The binder covers a largely helical surface on a polyketide cyclase from Amycolatopsis. One end of this surface is rich in leucine and phenylalanine, the other in lysine and arginine, and loops border it. The binder is a 63-residue minibinder with three helices.

Target sequence: MKQVQSRVVTPKPIDEVYAYLADFTNQPEWRFDVVSCSLASGEGGAPGAKYHQRVKPRGKEIDSEVELTRADKPAEVAFRTLDPGPVTVSGAWHLKSTGTGTEVICDVVIETHGFLRLLEFTMGPSLRKISDRYERDLSARLNP

Starting binder sequence: NKFKKEFEEFKEIFTELLEAEENGDLKEYFFGGDELDEEDIEEIEENIAIIYPIYKAFYKILN

Backbone model:
């Protein structure tokens, strides 16, 4: 199991930040690897909502399905991947109002099963760099 | 069986990773690889070296 955490601070009010993050159709605006994201089923921004994403992590587009598992407005949005196979990605944004804006903590957990757990050791540097880039790009989006 | 099927999935991915390492293509192999520096690549190579004898042992047992 691999865990990655990132942190973004913005002067934007917490309700605005929450609305932006909870709407996964916004993800192409800041995630460099997401080509498109659309609501596939359920109510957007609510628990059980499922999004279909076209992602391009290494030059080829692939399909990914993501479900919102918790949406505790304005403090938390949680999600998990529904893609087939032995790897599950889950995570959450945790938002806290500050005196001057909003603090966003993103926790991501990558779980693998069976023999693929050995490959988790090789993913560390890549996951750290991806997380750092997401952090930079989300920060840029929330601090224009 | 399930155990052998899981090993075959691992074997497919790990051999692709080994080929990428041998060809100097680790940056192209990993998601976000253009962000990886030389120190990152060395860490990945060290981790592959740790996994390799475990892979060989299971390959011998299951094949």
């Amino acid at each position: 199991m691999k865990q990655v955490q990132s942190r973004v601070v913005t002067p934007k009010p917490i309700d605005e930040v929450y609305a932006y993050l909870a709407d996964f159709t916004n993800q192409p605006e800041w995630r460099f690897d997401v080509v498109s994201c659309s609501l596939a089923s359920g109510e957007g921004g609510a628990p059980g909502a499922k999004y279909h994403q076209r992602v391009k992590p290494r030059g080829k587009e692939i399909d990914s399905e993501v479900e919102l598992t918790r949406a505790d407005k304005p403090a938390e949005v949680a999600f998990r991947t529904l893609d087939p196979g032995p790897v599950t990605v889950s995570g959450a944004w945790h938002l806290k109002s500050t005196g001057t804006g909003t603090e966003v903590i993103c926790d991501v957990v990558i779980e693998t099963h069976g023999f693929l757990r050995l490959l988790e050791f090789t993913m560390g540097p890549s996951l750290r760099k991806i997380s750092d880039r997401y952090e930079r790009d989300l920060s840029a989006r929330l601090n224009p | 069986n399930k155990f052998k099927k899981e090993f075959e999935e691992f074997k497919e991915i790990f051999t692709e990773l080994l080929e990428a390492e041998e060809n100097g293509d680790l940056k192209e192999y990993f998601f976000g690889g253009d962000e990886l520096d030389e120190e990152d690549i060395e860490e990945i190579e060290e981790n592959i070296a740790i996994i390799y004898p475990i892979y060989k042992a299971f390959y011998k047992i299951l094949n």

The target's hydrophobic patch, F115, L116, L118, L119 and F121, meets binder helices 1 and 3. The loop after binder helix 2 and the start of helix 3 reach across the target's T122, P125 and S126 to its basic residues, R128, K129, R133 and R136.

All structures and binding outcomes here are computed, and none has been measured. Each candidate is built on the current lead, the best design so far, which at first is the starting binder.

## Candidate 1: F31L

The model suggests that F31L leaves affinity for the target where it was. In the binder's loop, leucine touches the target's F32, D33, P57 and I130 as phenylalanine does, and keeps the backbone hydrogen bond to S126. An aromatic ring seems unnecessary here. Salt bridges from binder E35 and D37 to target R133 and K129, respectively, disappear without evident net cost. The current lead stands.

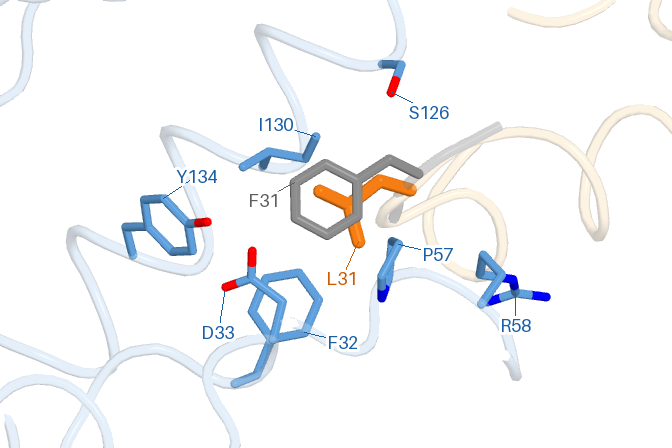
F31L is shown with the old side chain in gray, the new one in orange, and target residues including F32, D33, P57 and I130 in blue. Dashes in these pictures mark polar contacts in a single prediction; a bond that most other predictions lack is treated as absent in the text.

## Candidate 2: I44R

Against the current lead, I44R is predicted to give a poorer binder. Isoleucine in helix 3 rests on the target's P125, whereas the arginine variant cannot be placed reliably. A long, charged chain may be a poor partner for the nonpolar proline ring, and I44 stays.

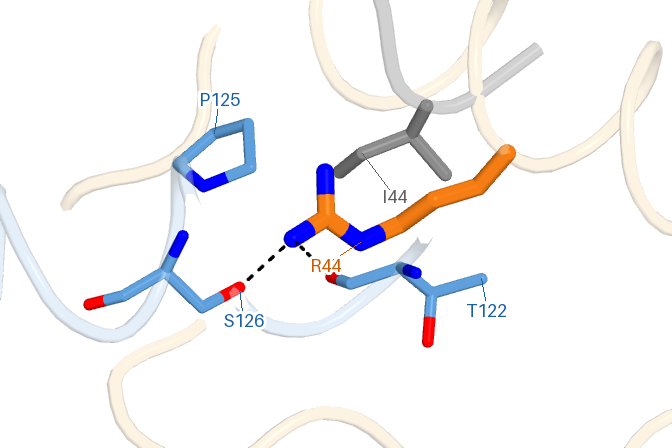
I44R is shown beside target T122, P125 and S126.

## Candidate 3: I51Y

With I51Y, the design likely ranks below the current lead in predicted binding. This helix 3 position keeps its contact with target L118 and adds F121, so the contacts alone do not explain the decline. Tyrosine's bulk or hydroxyl may suit the patch less well than isoleucine, which is retained.

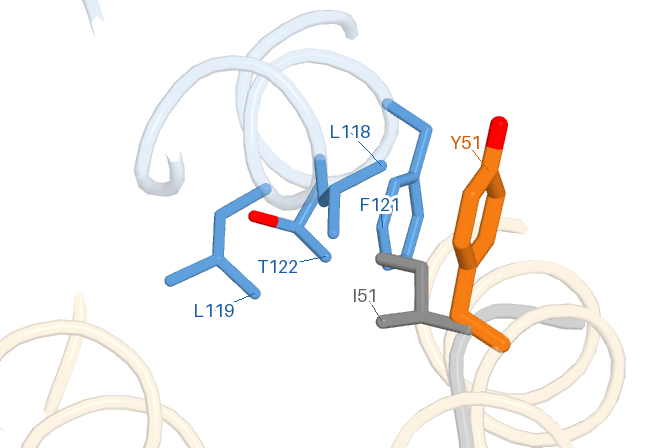
I51Y appears with target L118, L119, F121 and T122.

## Candidate 4: F3M

Following F3M, the complex shows improved binding in the model. Both side chains lie against the target's F115 from the start of helix 1. Flexible methionine may fit that ring more closely than a second rigid ring can. F3M is carried forward.

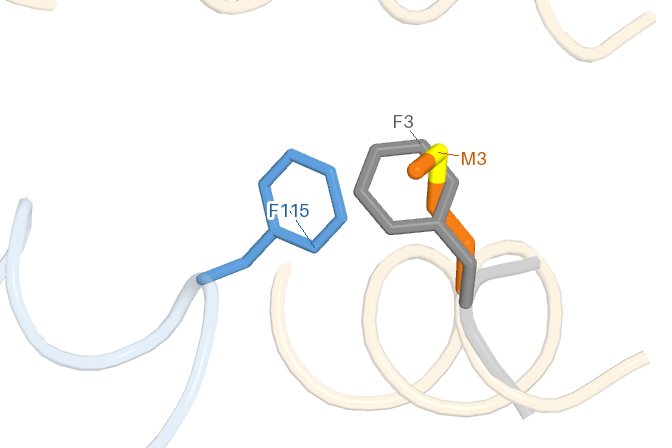
F3M is shown next to target F115.

## Candidate 5: L36N

The binder carrying L36N is predicted to underperform the current lead by a wide margin. Leucine in the loop covers target P125, and with asparagine the model finds no dependable arrangement. Replacing a nonpolar contact with an amide that needs hydrogen-bond partners is a plausible cause. L36 stays.

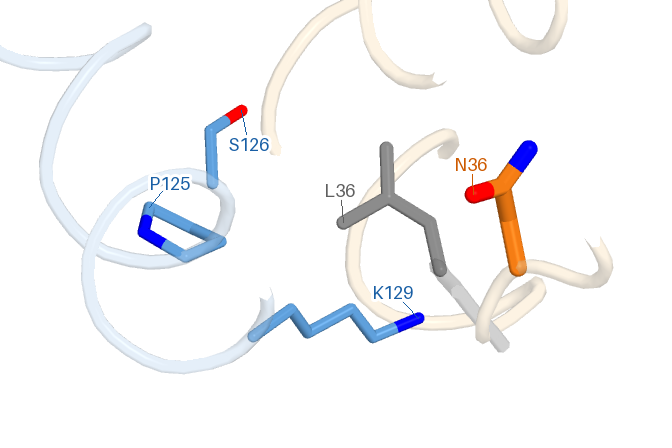
L36N appears with target P125, S126 and K129.

## Candidate 6: Y29F

The model suggests that Y29F raises affinity for the target. This helix 2 position has a backbone hydrogen bond to target R58 both before and after the hydroxyl is removed, so the contacts leave the gain unexplained. Y29F joins F3M in the current lead.

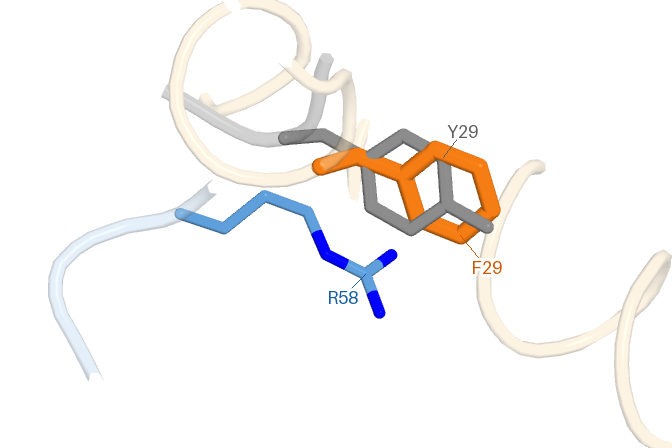
Y29F is shown beside target R58.

## Candidate 7: E35Y

Compared with the current lead, E35Y is predicted to weaken binding. Glutamate in the binder's loop leans on target K129 and forms salt bridges with R133 and R136. Tyrosine touches target F32, K129 and R133 and hydrogen-bonds to R133, but this apparently does not repay the lost charge pairing. E35 is retained.

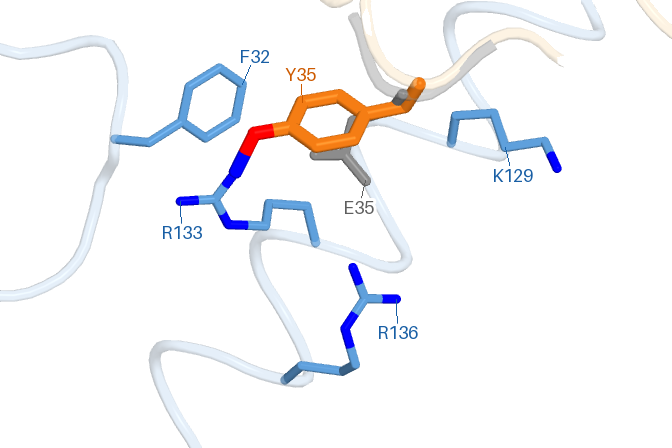
E35Y appears among target F32, K129, R133 and R136.

## Candidate 8: F31E

With F31E, the design likely ranks alongside the current lead in computed binding. Glutamate preserves phenylalanine's contacts and backbone hydrogen bond, although it brings a like charge near target D33, and the same salt bridges are lost as with F31L. This tolerance suggests that the backbone matters more than the side chain here. The substitution is not adopted.

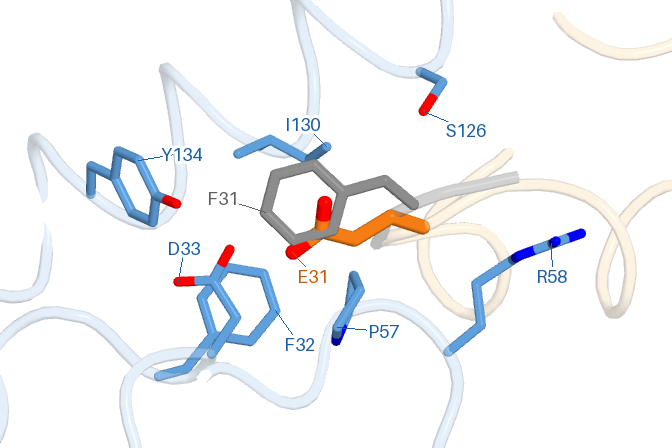
F31E is shown with target residues including D33, P57, S126 and I130.

## Candidate 9: E35R

Following E35R, the modelled complex shows severely impaired binding. Contact with target K129 persists, but a positive side chain now sits near R133 and R136, the target residues that glutamate pairs with. Turning attraction into repulsion probably explains why arginine fares worse than neutral tyrosine. E35 stays.

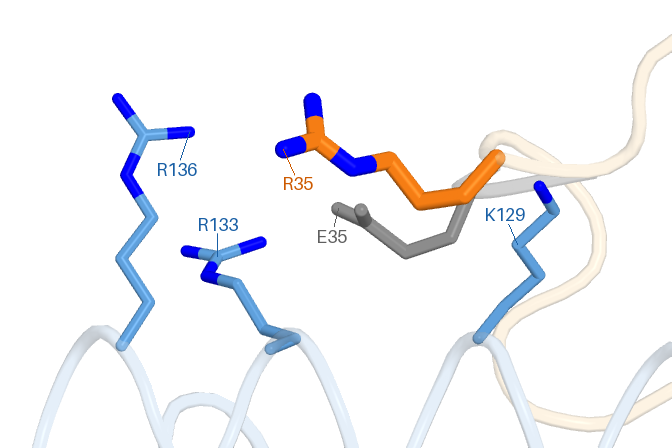
E35R appears beside target K129, R133 and R136.

## Candidate 10: F31H

The binder carrying F31H is expected to match the current lead in binding. Histidine gives up the contact with target F32 and forms a hydrogen bond to D33, while still touching P57 and I130 and keeping the backbone bond to S126. The exchange appears even, and the current lead is unchanged.

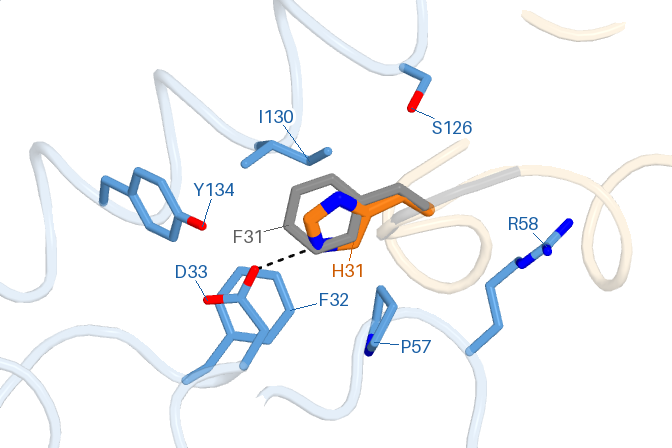
F31H is shown with target residues including F32, D33, P57 and S126.

## Candidate 11: F10Y

The model suggests that F10Y lowers affinity for the target. Either ring extends from helix 1 among the target's F115, L116, L118 and L119, where a hydroxyl may be costly to shield from water. Elsewhere, binder L62 gains contact with target F115, and binder L17 loses target T122. F10 is retained.

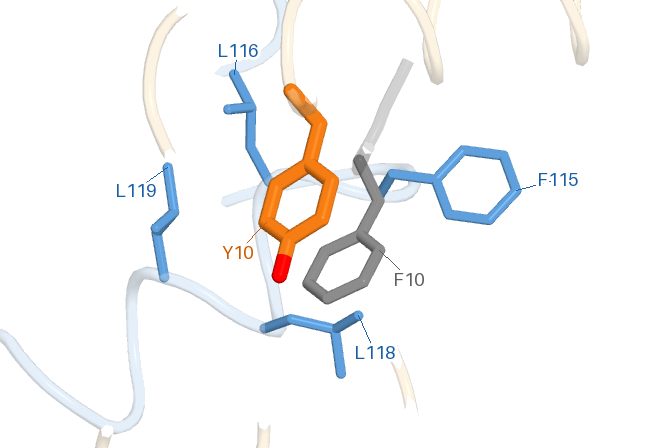
F10Y appears among target F115, L116, L118 and L119.

## Candidate 12: E6Y

Against the current lead, E6Y is predicted to give a far poorer binder. The glutamate in helix 1 only grazes target G114 and F115, and the placement of the tyrosine variant is uncertain. Such light contact does not account for so large a loss. E6 stays.

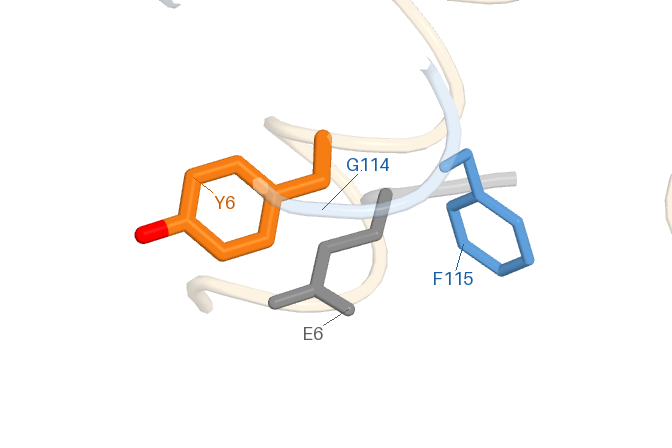
E6Y is shown near target G114 and F115.

## Candidate 13: F30Y

With F30Y, the design likely ranks above the current lead in predicted binding. The ring in the binder's loop still lies on target T122 and S126, and tyrosine adds a hydrogen bond to T122. Unlike the hydroxyl introduced by F10Y, this one finds a polar partner, which may outweigh binder L17 losing its packing against that threonine. F30Y is carried forward.

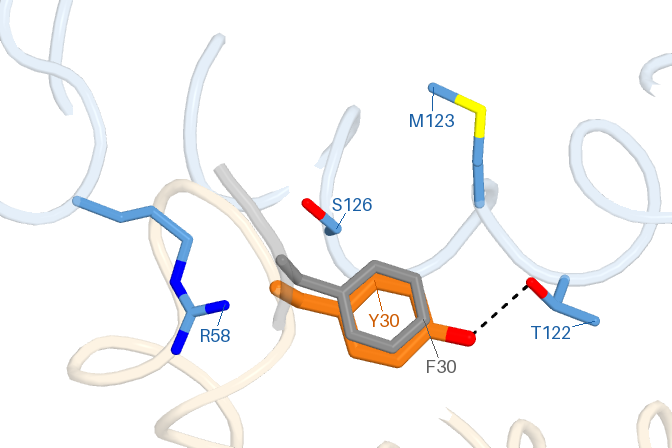
F30Y appears with target R58, T122, M123 and S126.

## Candidate 14: F29W

Following F29W, the complex shows essentially unchanged binding in the model. The backbone hydrogen bond to target R58 gives way to a glancing contact, while binder E35 gains packing against target R133. These changes may offset each other, and F29 remains.

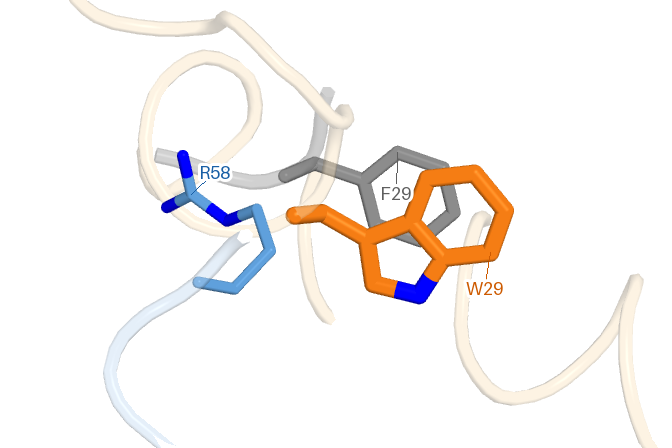
F29W is shown next to target R58.

## Candidate 15: F31P

The binder carrying F31P is predicted to outperform the current lead. Proline leaves the target's F32, D33 and I130, settles against P57 and R58, and keeps the backbone hydrogen bond to S126. Since leucine, glutamate and histidine make little difference, the gain may come from proline restraining the loop or from its new contact with target R58. F31P enters the current lead.

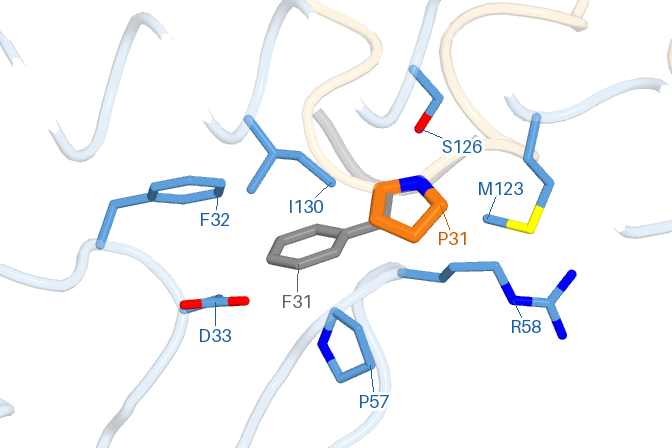
F31P appears with target residues including P57, R58 and S126.

## Candidate 16: L17I

The model suggests that L17I reduces affinity for the target. Both isomers only brush target L119 and T122 from helix 1. In helix 3, however, binder I54 loses contact with target L118, while binder N47 gains a hydrogen bond to the backbone of target F121. Isoleucine branches closer to the backbone and may shift how the binder's helices fit together. L17 stays.

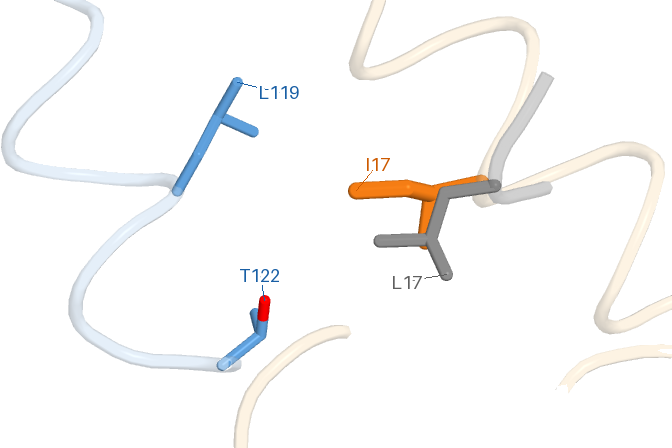
L17I is shown near target L119 and T122.

## Candidate 17: E35D

Relative to the current lead, E35D is predicted to leave binding about the same. Aspartate keeps both the contact with target K129 and the salt bridge to R136. Together with the tyrosine and arginine results, this suggests that negative charge matters more than reach at this position. E35 is retained.

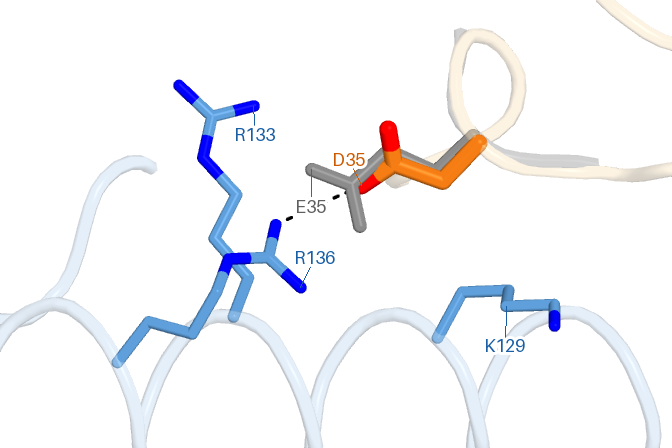
E35D appears beside target K129, R133 and R136.

## The final design

The best design carries F3M+Y29F+F30Y+F31P. It is predicted to bind far better than the starting binder, and its interface is modelled with confidence.

Final binder sequence: NKMKKEFEEFKEIFTELLEAEENGDLKEFYPGGDELDEEDIEEIEENIAIIYPIYKAFYKILN

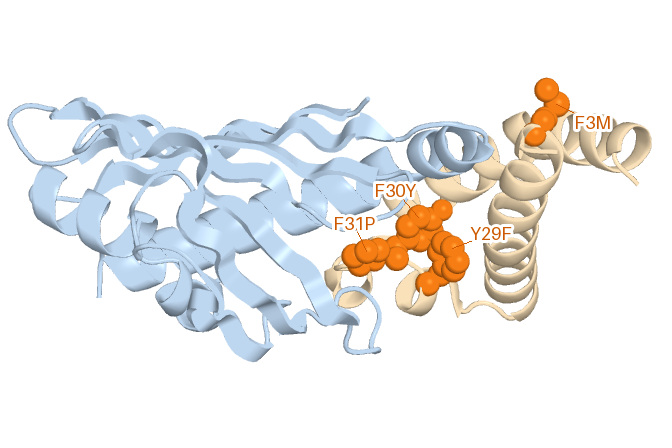
The whole final complex is shown with the target in pale blue, the binder in pale orange, and the side chains of F3M+Y29F+F30Y+F31P as orange spheres.

## What the target wants from a binder

The predictions favor nonpolar side chains over the target's hydrophobic patch, supplied by binder M3, F7, F10, I13 and F14 in helix 1 and I50, I51, I54 and F58 in helix 3. They also favor aliphatic residues at binder positions 36 and 44, against target P125. Acidic residues complement the basic surface: binder E16, E35, D40 and E43 pair with target R58, R136, K129 and R128, respectively, and either acid serves at position 35.

Where binder helix 2 runs into the loop, the predictions prefer phenylalanine or tryptophan at 29, tyrosine at 30 to hydrogen-bond with target T122, and proline at 31 with its backbone bond to target S126. They argue against tyrosine at binder positions 6, 10 and 51, isoleucine at 17, asparagine at 36, arginine at 44, and the loss or especially the reversal of negative charge at 35.